# Substitutions in an antibody Fv directed at a bacterial four-helix bundle protein

The site on this bacterial four-helix bundle protein posed a mixed chemical problem. Arginines, glutamines and serines lay along a largely helical surface, beside a phenylalanine in a loop. A binder had to cover the nonpolar patches while replacing the water around any charged or polar group it buried. All structures and binding effects below were computational predictions, with no experimental measurement behind them.

Target sequence: MGNGEWAVGGDRPHERLDAWQQGTLLVKAIYGLSAGFPAEERFGLTQQMRRAAVSIPSNLAEGSARNGAREYAHFISVARGSLAELTTQIQIARMLGHLDDTTEILTLTDHVGRLLTGLHRKWSAQ

Starting Fv: VH: EVQLVESGGGLVQPGGSLRLSCAASGFNFEIYEIHWVRQAPGKGLEWVAATVPEEGATTYADSVKGRFTISADTSKNTAYLQMNSLRAEDTAVYYCAREGDDDSGYFAYWGQGTLVTVSS VL: DIQMTQSPSSLSASVGDRVTITCRASQSISNFLAWYQQKPGKAPKLLIYSASSLQSGVPSRFSGSRSGTDFTLTISSLQPEDFATYYCQQTYNGYTFGQGTKVEIK

Modelled complex:
């Protein structure tokens, strides 16, 4: 059974989260889109976008594994910051001509954003 | 099986030039990030530069920008570090390193290092 | 620029001790942190990547963990071959190393 095939309700707590699942799909999408970027972006936008994307599910996994509500809310907040960074970078990549149609990827970032906001509100209320 | 062998170190005067080589084997040289990392005597590690041989992308530490040039020759499976306008603070063991397989930027393989001494 | 502050700069310990070394990033670096071991006259050796993943061939007494921007390397039971200098490295943006921690036999 492959990790990318997890359904809601996997074995580990963070793998049951819609936000984590959609975050991992976002990572896959960003790696796919950035593979076509010019070579001069390898250590620039390509690397930065991939790092920001990976940070989203990674922070959710870390926060869910070993925290109380306040610590978990903090990790969720960091994931939201990474999503904002990534969203800006997608728009910059379009402005620079590295991406043409960003509708699908920005729809996915909006979806992850709504999930992260809901999760953050839940754990911030303690 | 992955091997990286540095060469070209030696004694050079301030303001001089030196070219280091990193001969690679045991992997597809063209597609992996190759990095130079240096260590001054008795000091810690300092990242210097990186390239991807096939793509030709490069990046440099601020301390060496404009003085050092990283390059690669894919027909020889060899990366190079051209060092110009050398200063005493460039004295160090220079290591060649290769990234790991999962694109997280860590250095899974290292050469043995080559010593560069910049002294008048 | 991301600074990595490593502590302590040195420590003395006995065989069998639990040893912890801490590295703090000046900003969030997610899990983009590696740990290296270096013995005198030798190249560094990767121990831990992605903050907590153990490199192949590294003994299981080594582990890495993260709390926010604080990262910890733990050696659960120090062995004679573990006396070395340890470095962390962030790889989120750039490739910055910590200053190193020398682990000496008591």
């Amino acid at each position: 059974m492959g990790n990318g095939e997890w359904a809601v309700g996997g074995d580990r707590p963070h793998e049951r989260l819609d936000a984590w699942q959609q975050g991992t799909l976002l990572v896959k999408a960003i790696y796919g889109l950035s593979a076509g970027f010019p070579a001069e972006e390898r250590f620039g936008l390509t690397q930065q976008m991939r790092r920001a994307a990976v940070s989203i599910p990674s922070n959710l996994a870390e926060g869910s594994a070993r925290n109380g509500a306040r610590e978990y809310a903090h990790f969720i907040s960091v994931a939201r910051g990474s999503l904002a960074e990534l969203t800006t970078q997608i728009q910059i990549a379009r402005m620079l001509g590295h991406l043409d149609d960003t509708t699908e990827i920005l729809t996915l970032t909006d979806h992850v954003g709504r999930l992260l906001t809901g999760l953050h509100r839940k754990w911030s209320a303690q | 099986e992955v091997q990286l062998v540095e060469s070209g170190g030696g004694l050079v005067q301030p303001g001089g030039s030196l070219r280091l080589s990193c001969a690679a084997s045991g992997f597809n040289f063209e597609i992996y990030e190759i990095h130079w990392v240096r260590q001054a005597p008795g000091k810690g590690l300092e990242w210097v530069a990186a390239t991807v041989p096939e793509e030709g992308a490069t990046t440099y530490a601020d301390s060496v920008k404009g003085r050092f040039t990283i390059s690669a020759d894919t027909s020889k499976n060899t990366a190079y570090l051209q060092m110009n306008s050398l200063r005493a603070e460039d004295t160090a063991v220079y290591y060649c390193a290769r990234e790991g397989d999962d694109d997280s930027g860590y250095f899974a393989y290292w050469g043995q290092g080559t010593l560069v001494t910049v002294s008048s | 620029d991301i600074q990595m502050t490593q502590s302590p700069s040195s420590l003395s310990a006995s065989v069998g001790d639990r040893v912890t070394i801490t590295c703090r990033a000046s900003q969030s670096i997610s899990n983009f942190l590696a740990w290296y071991q270096q013995k005198p006259g030798k190249a560094p050796k990767l121990l831990i990547y992605s903050a907590s993943s153990l490199q192949s061939g590294v003994p299981s007494r080594f582990s890495g963990s993260r709390s926010g921007t604080d990262f910890t390397l733990t050696i659960s039971s120090l062995q004679p071959e573990d006396f070395a200098t340890y470095y962390c490295q962030q790889t989120y943006n750039g490739y910055t190393f910590g200053q190193g921690t020398k682990v000496e036999i008591k």

Residues were numbered sequentially along each chain, not by an antibody numbering scheme. HC and LC mark the binder's heavy and light chains, and residues without a prefix belong to the target. Each step was made in the working design, the best variant up to that point, beginning with the starting Fv.

## 1. LC S30→D

LC S30, in CDR-L1, lay against S55 and formed a hydrogen bond with it. Predicted binding by the aspartate variant trailed far behind that of the working design, and the substitution was dropped.

The variant could not be placed on the target with confidence. A serine hydroxyl can both donate and accept hydrogen bonds, whereas a carboxylate only accepts them and is costly to remove from water. That may have suited this close, uncharged contact poorly.

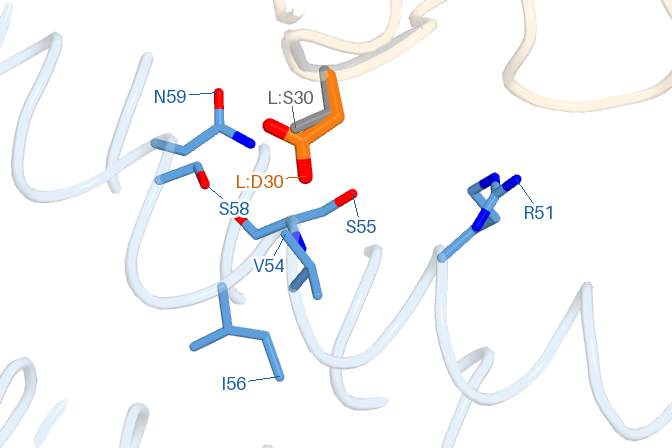
LC S30→D laid onto the earlier design's pose near R51, V54, S55 and N59, with the old side chain gray, the new one orange and target residues blue. Each close-up shows one of several predicted models, with close polar atoms joined by dashes; the text goes by what most predictions agree on, which may be fewer bonds.

## 2. HC E55→Y/T58→A

In CDR-H2, HC E55 rested against R42 and formed a salt bridge with it, while HC T58 only grazed F43. In short, much weaker binding was predicted for this pair, and it was not kept.

No reliable binding mode emerged. Tyrosine can stack against an arginine but cannot balance its charge, so loss of the salt bridge was a plausible cause, although the alanine was not tested separately.

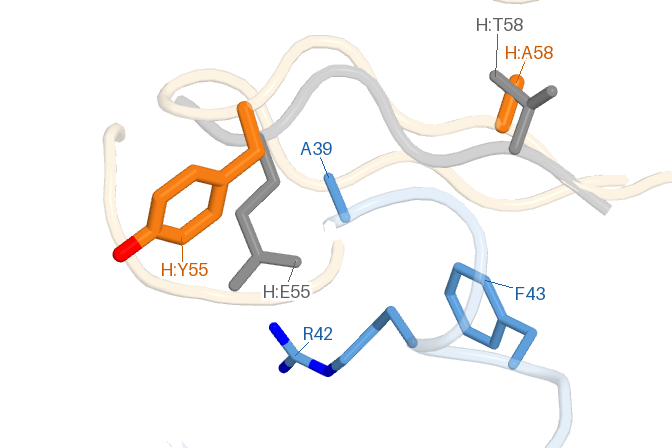
HC E55→Y/T58→A laid onto the earlier design's pose, with A39, R42 and F43.

## 3. HC I31→L/A108→L

HC I31, in CDR-H1, made marginal contact with R42, and HC A108, in CDR-H3, had no consistent contact with the target. For the double leucine variant, predicted binding was higher, and it became the working design.

Neither leucine touched the target consistently, and elsewhere HC D103 lost its salt bridge with R50. The contacts therefore did not explain the gain. Altered packing within the antibody loops was one possibility.

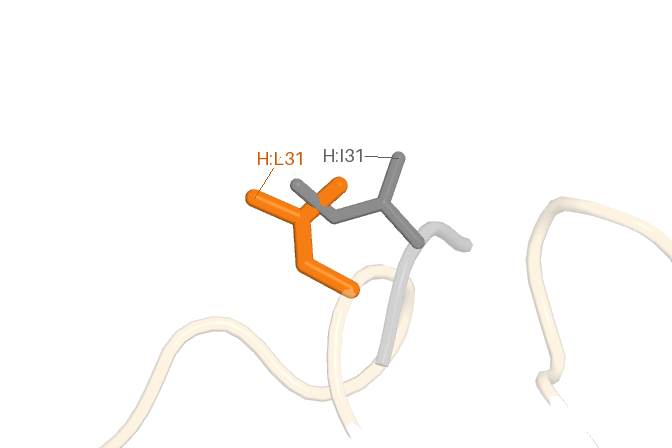
HC I31→L, with no target residue close enough to be drawn.

## 4. HC E55→R/LC N93→E

HC E55 still formed its salt bridge with R42, and LC N93, in CDR-L3, brushed Q48. When placed in the working design, these substitutions shifted predicted binding sharply for the worse and were discarded.

The model gave no dependable complex. Arginine at HC 55 would have put a positive charge beside R42, replacing attraction with repulsion. Together with step 2, this suggested a preference for an acid there, though each variant carried a second change.

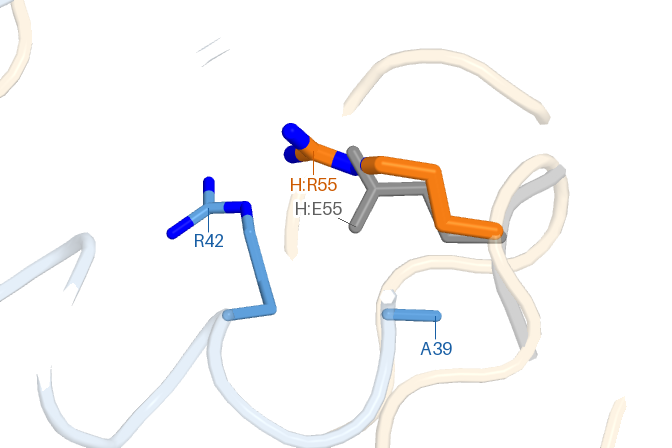
HC E55→R laid onto the earlier design's pose, with A39 and R42.

## 5. LC S30→Y/Y95→F

In the working design, LC S30 was hydrogen-bonded to S55 and N59, and LC Y95, in CDR-L3, to Q47. Modelled binding by this variant fell far short of the working design's, so both original residues stayed.

Its placement on the target was uncertain. Phenylalanine lacks the tyrosine hydroxyl, and a large ring at LC 30 probably could not reproduce serine's short-range bonds. Since aspartate had also fared badly there, that position appeared to favor a small, neutral, polar side chain.

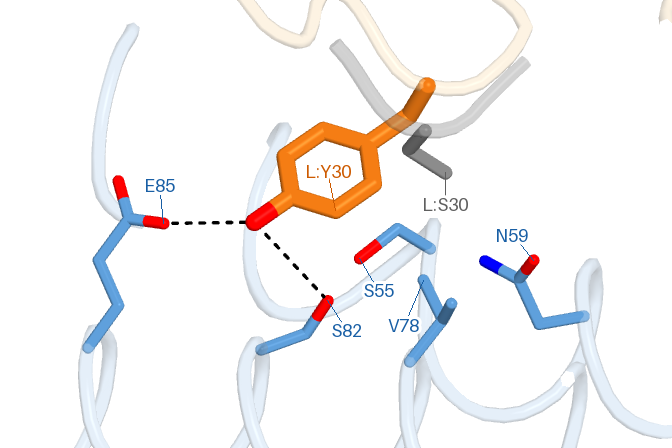
LC S30→Y, with S55, N59, V78, S82 and E85.

## 6. HC A50→D/S104→N

HC A50, in CDR-H2, sat against F43, and HC S104, in CDR-H3, had slight contact with R51. The upshot was a prediction of much poorer binding, and the pair was set aside.

No trustworthy arrangement was obtained. Aspartate would have pressed a charge against the face of a nonpolar ring, a likely liability, but any effect of the asparagine could not be separated from it.

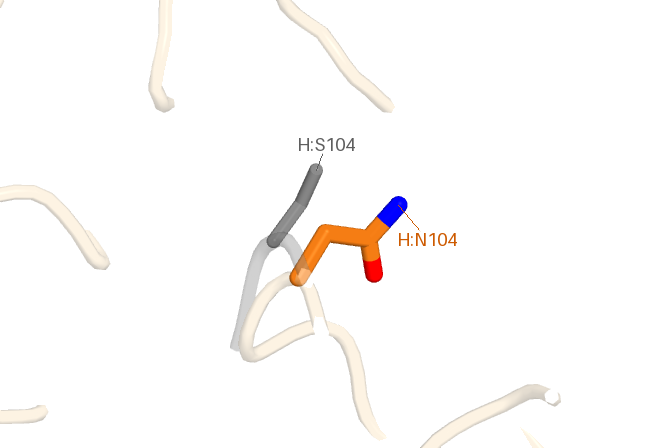
HC S104→N laid onto the earlier design's pose, with no target residue near enough to show.

## 7. HC G56→D/T58→R

Both positions lay in CDR-H2, where HC G56 made no lasting target contact and HC T58 skimmed F43. For this pair, computed binding was higher, and both substitutions were carried forward.

HC D56 remained clear of the target, and HC R58 touched F43 as lightly as threonine had. No new contact accounted for the improvement. The substitutions may have influenced the shape of the loop that presented neighboring residues to R42 and F43.

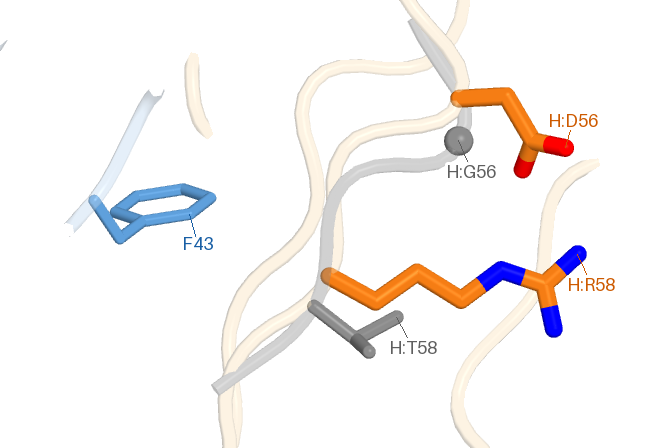
HC G56→D/T58→R, with F43.

## 8. HC A57→G/LC Y95→N

HC A57, in CDR-H2, nestled against R42 and F43, while LC Y95 retained its hydrogen bond with Q47. Introduced into the working design, the pair lowered predicted binding greatly and was not retained.

The position of the Fv could not be established with confidence. Glycine removed a contacting methyl group and may have loosened the loop, while asparagine was probably too short to reach Q47 as tyrosine had. Either could have contributed.

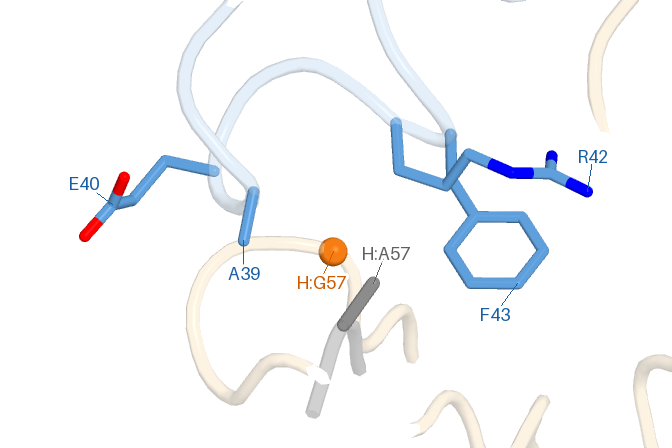
HC A57→G laid onto the earlier design's pose, with A39, E40, R42 and F43.

## 9. LC F32→L/Y92→V

LC F32, in CDR-L1, covered R51 and V54. LC Y92, in CDR-L3, lay against R51 and E85 and formed a hydrogen bond with the latter. Predicted binding by the variant was far below that of the working design, which was left unchanged.

The Fv adopted a different pose, with LC L32 against H111 and LC V92 against T107. Aromatic rings offer broad, flat surfaces to an arginine side chain. Smaller aliphatic residues probably could not hold R51 in the same way, and valine had no hydroxyl for E85.

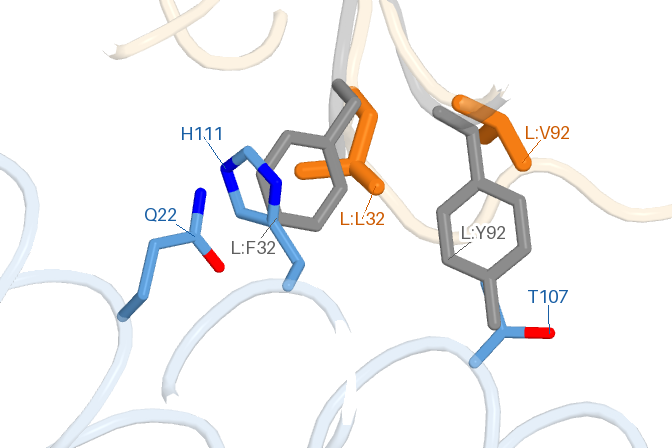
LC F32→L/Y92→V, with the old binder laid onto the new pose near Q22, T107 and H111.

## 10. LC S28→A/Y95→F

LC S28, in CDR-L1, had a glancing contact with V78, and LC Y95 was hydrogen-bonded to Q47. Put briefly, weaker binding was expected, and the pair was rejected.

LC A28 made no consistent contact, and LC F95 leaned on F43 without the bond to Q47. Elsewhere, HC D103 gained packing with Y31, while HC E55 lost packing with R42. The new nonpolar contacts apparently did not compensate for the losses. Every variant lacking LC Y95 had fared worse, which pointed to its hydroxyl, although that residue was never changed alone.

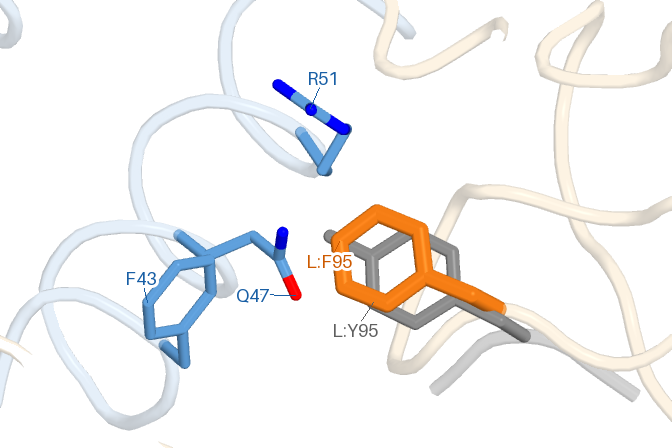
LC Y95→F, with F43, Q47 and R51.

## 11. LC T91→N/G94→A

In CDR-L3, LC T91 was linked to R51 by a backbone hydrogen bond, and LC G94 just reached Q47. For this variant, predicted binding was much lower, and neither substitution was adopted.

No well-defined complex resulted. A backbone bond can survive a side-chain change, but only if the loop keeps its shape. Replacing a β-branched threonine or a flexible glycine may have disturbed that geometry.

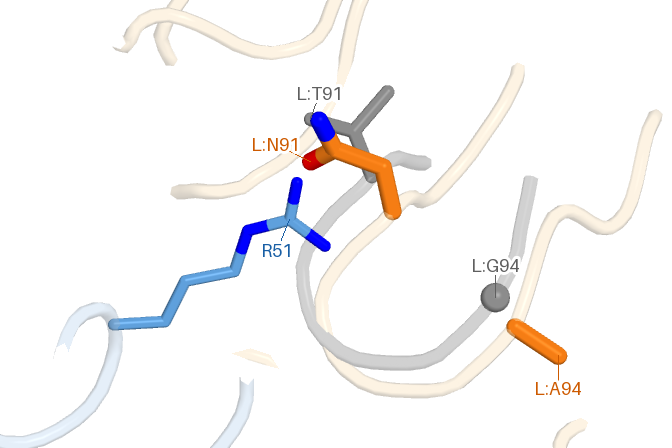
LC T91→N/G94→A, with R51.

## 12. HC S104→L

HC S104, in CDR-H3, still made only faint contact with R51. Leucine, when placed in the working design, shifted predicted binding favorably and was kept.

HC L104 lightly touched both R51 and V54. As the only change, it could be credited with the gain. A longer nonpolar side chain plausibly suited the valine and the aliphatic stem of the arginine, although such light contacts offered only a partial explanation.

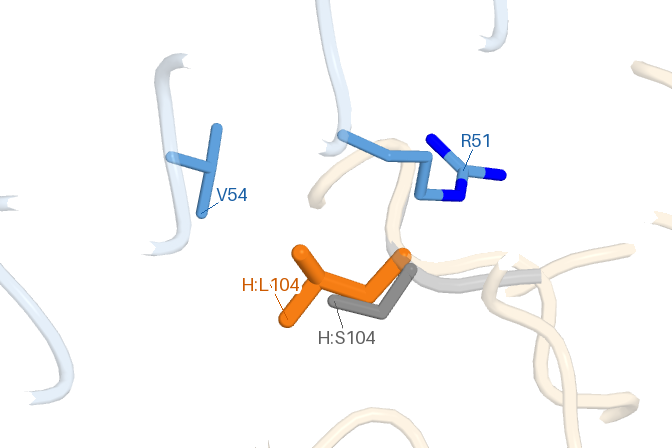
HC S104→L, with R51 and V54.

## 13. HC E54→K/G100→A

Neither HC E54, in CDR-H2, nor HC G100, in CDR-H3, had a persistent target contact. Computed binding by this variant surpassed that of the working design, which it replaced.

The new residues also stayed off the target, but HC L104 now packed against V54 and formed a backbone hydrogen bond with R51. Alanine may have restricted CDR-H3 to a better-fitting conformation, though its effect was not isolated from that of the lysine.

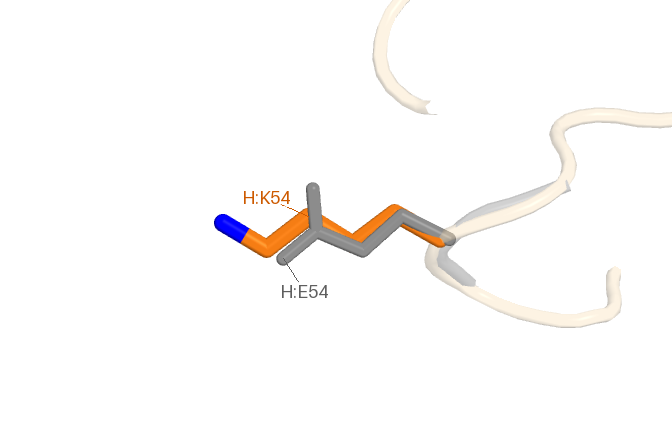
HC E54→K, with no target residue within drawing range.

## 14. HC E33→M/LC N31→K

HC E33, in CDR-H1, formed a salt bridge with R42 and lay against F43. LC N31, in CDR-L1, grazed S58 and E62. In sum, far weaker binding was predicted, and the pair was not carried forward.

HC M33 kept the F43 contact but could not pair with R42, while LC K31 gained a salt bridge with E62. Packing of HC V52 with F43 and of HC E55 with R42 was lost, as was the hydrogen bond from HC D103 to Y31. The new ion pair apparently could not offset the loosening around R42.

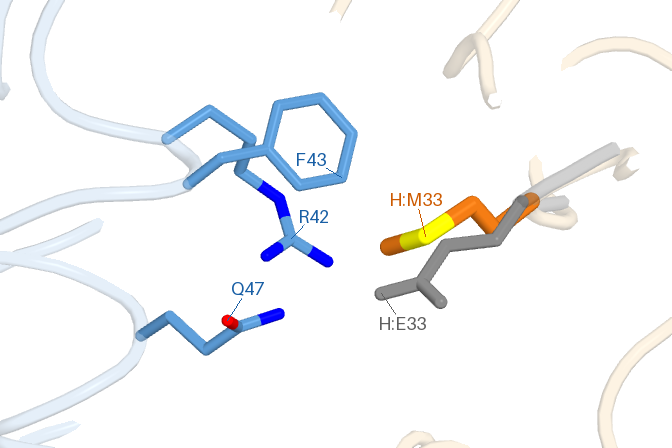
HC E33→M, with R42, F43 and Q47.

## The final design and what the target favored

The best design overall came from step 13 and was predicted to bind far better than the starting Fv, with a confidently modelled interface. It carried HC I31→L/E54→K/G56→D/T58→R/G100→A/S104→L/A108→L and an unchanged light chain.

Final Fv: VH: EVQLVESGGGLVQPGGSLRLSCAASGFNFELYEIHWVRQAPGKGLEWVAATVPKEDARTYADSVKGRFTISADTSKNTAYLQMNSLRAEDTAVYYCAREADDDLGYFLYWGQGTLVTVSS VL: DIQMTQSPSSLSASVGDRVTITCRASQSISNFLAWYQQKPGKAPKLLIYSASSLQSGVPSRFSGSRSGTDFTLTISSLQPEDFATYYCQQTYNGYTFGQGTKVEIK

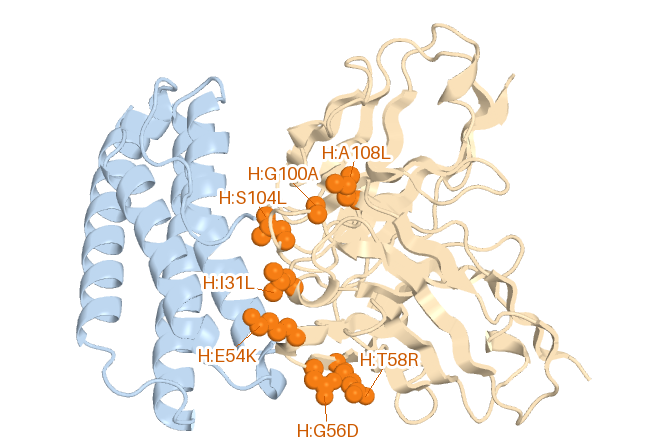
The whole final complex, with the target pale blue, the binder pale orange and side chains differing from the start shown as orange spheres.

The predictions favored acidic side chains around R42, supplied in the final design by HC E33, E55 and D103, the last also hydrogen-bonded to Y31 and R51. F43 was accommodated by the small, uncharged HC A50, V52, A57 and T59. Around R51 and V54, the models favored aromatic LC F32 and Y92 and nonpolar HC L104, with backbone hydrogen bonds from HC L104 and LC T91 to R51.

The favored polar partners were hydroxyl groups: LC S30 for S55 and N59, LC Y92 for E85, and LC Y95 for Q47. Framework residue LC R66, which was never varied, also engaged N59, E62 and F75.

The predictions argued against removing or reversing the acids beside R42, burying a charge against F43, adding charge or bulk at LC 30, shrinking the light-chain aromatics, or changing LC T91 and G94 together. Most of these inferences rested on paired substitutions. The predicted gains all came from heavy-chain loop positions that had little or no target contact beforehand, with the main contact residues left in place.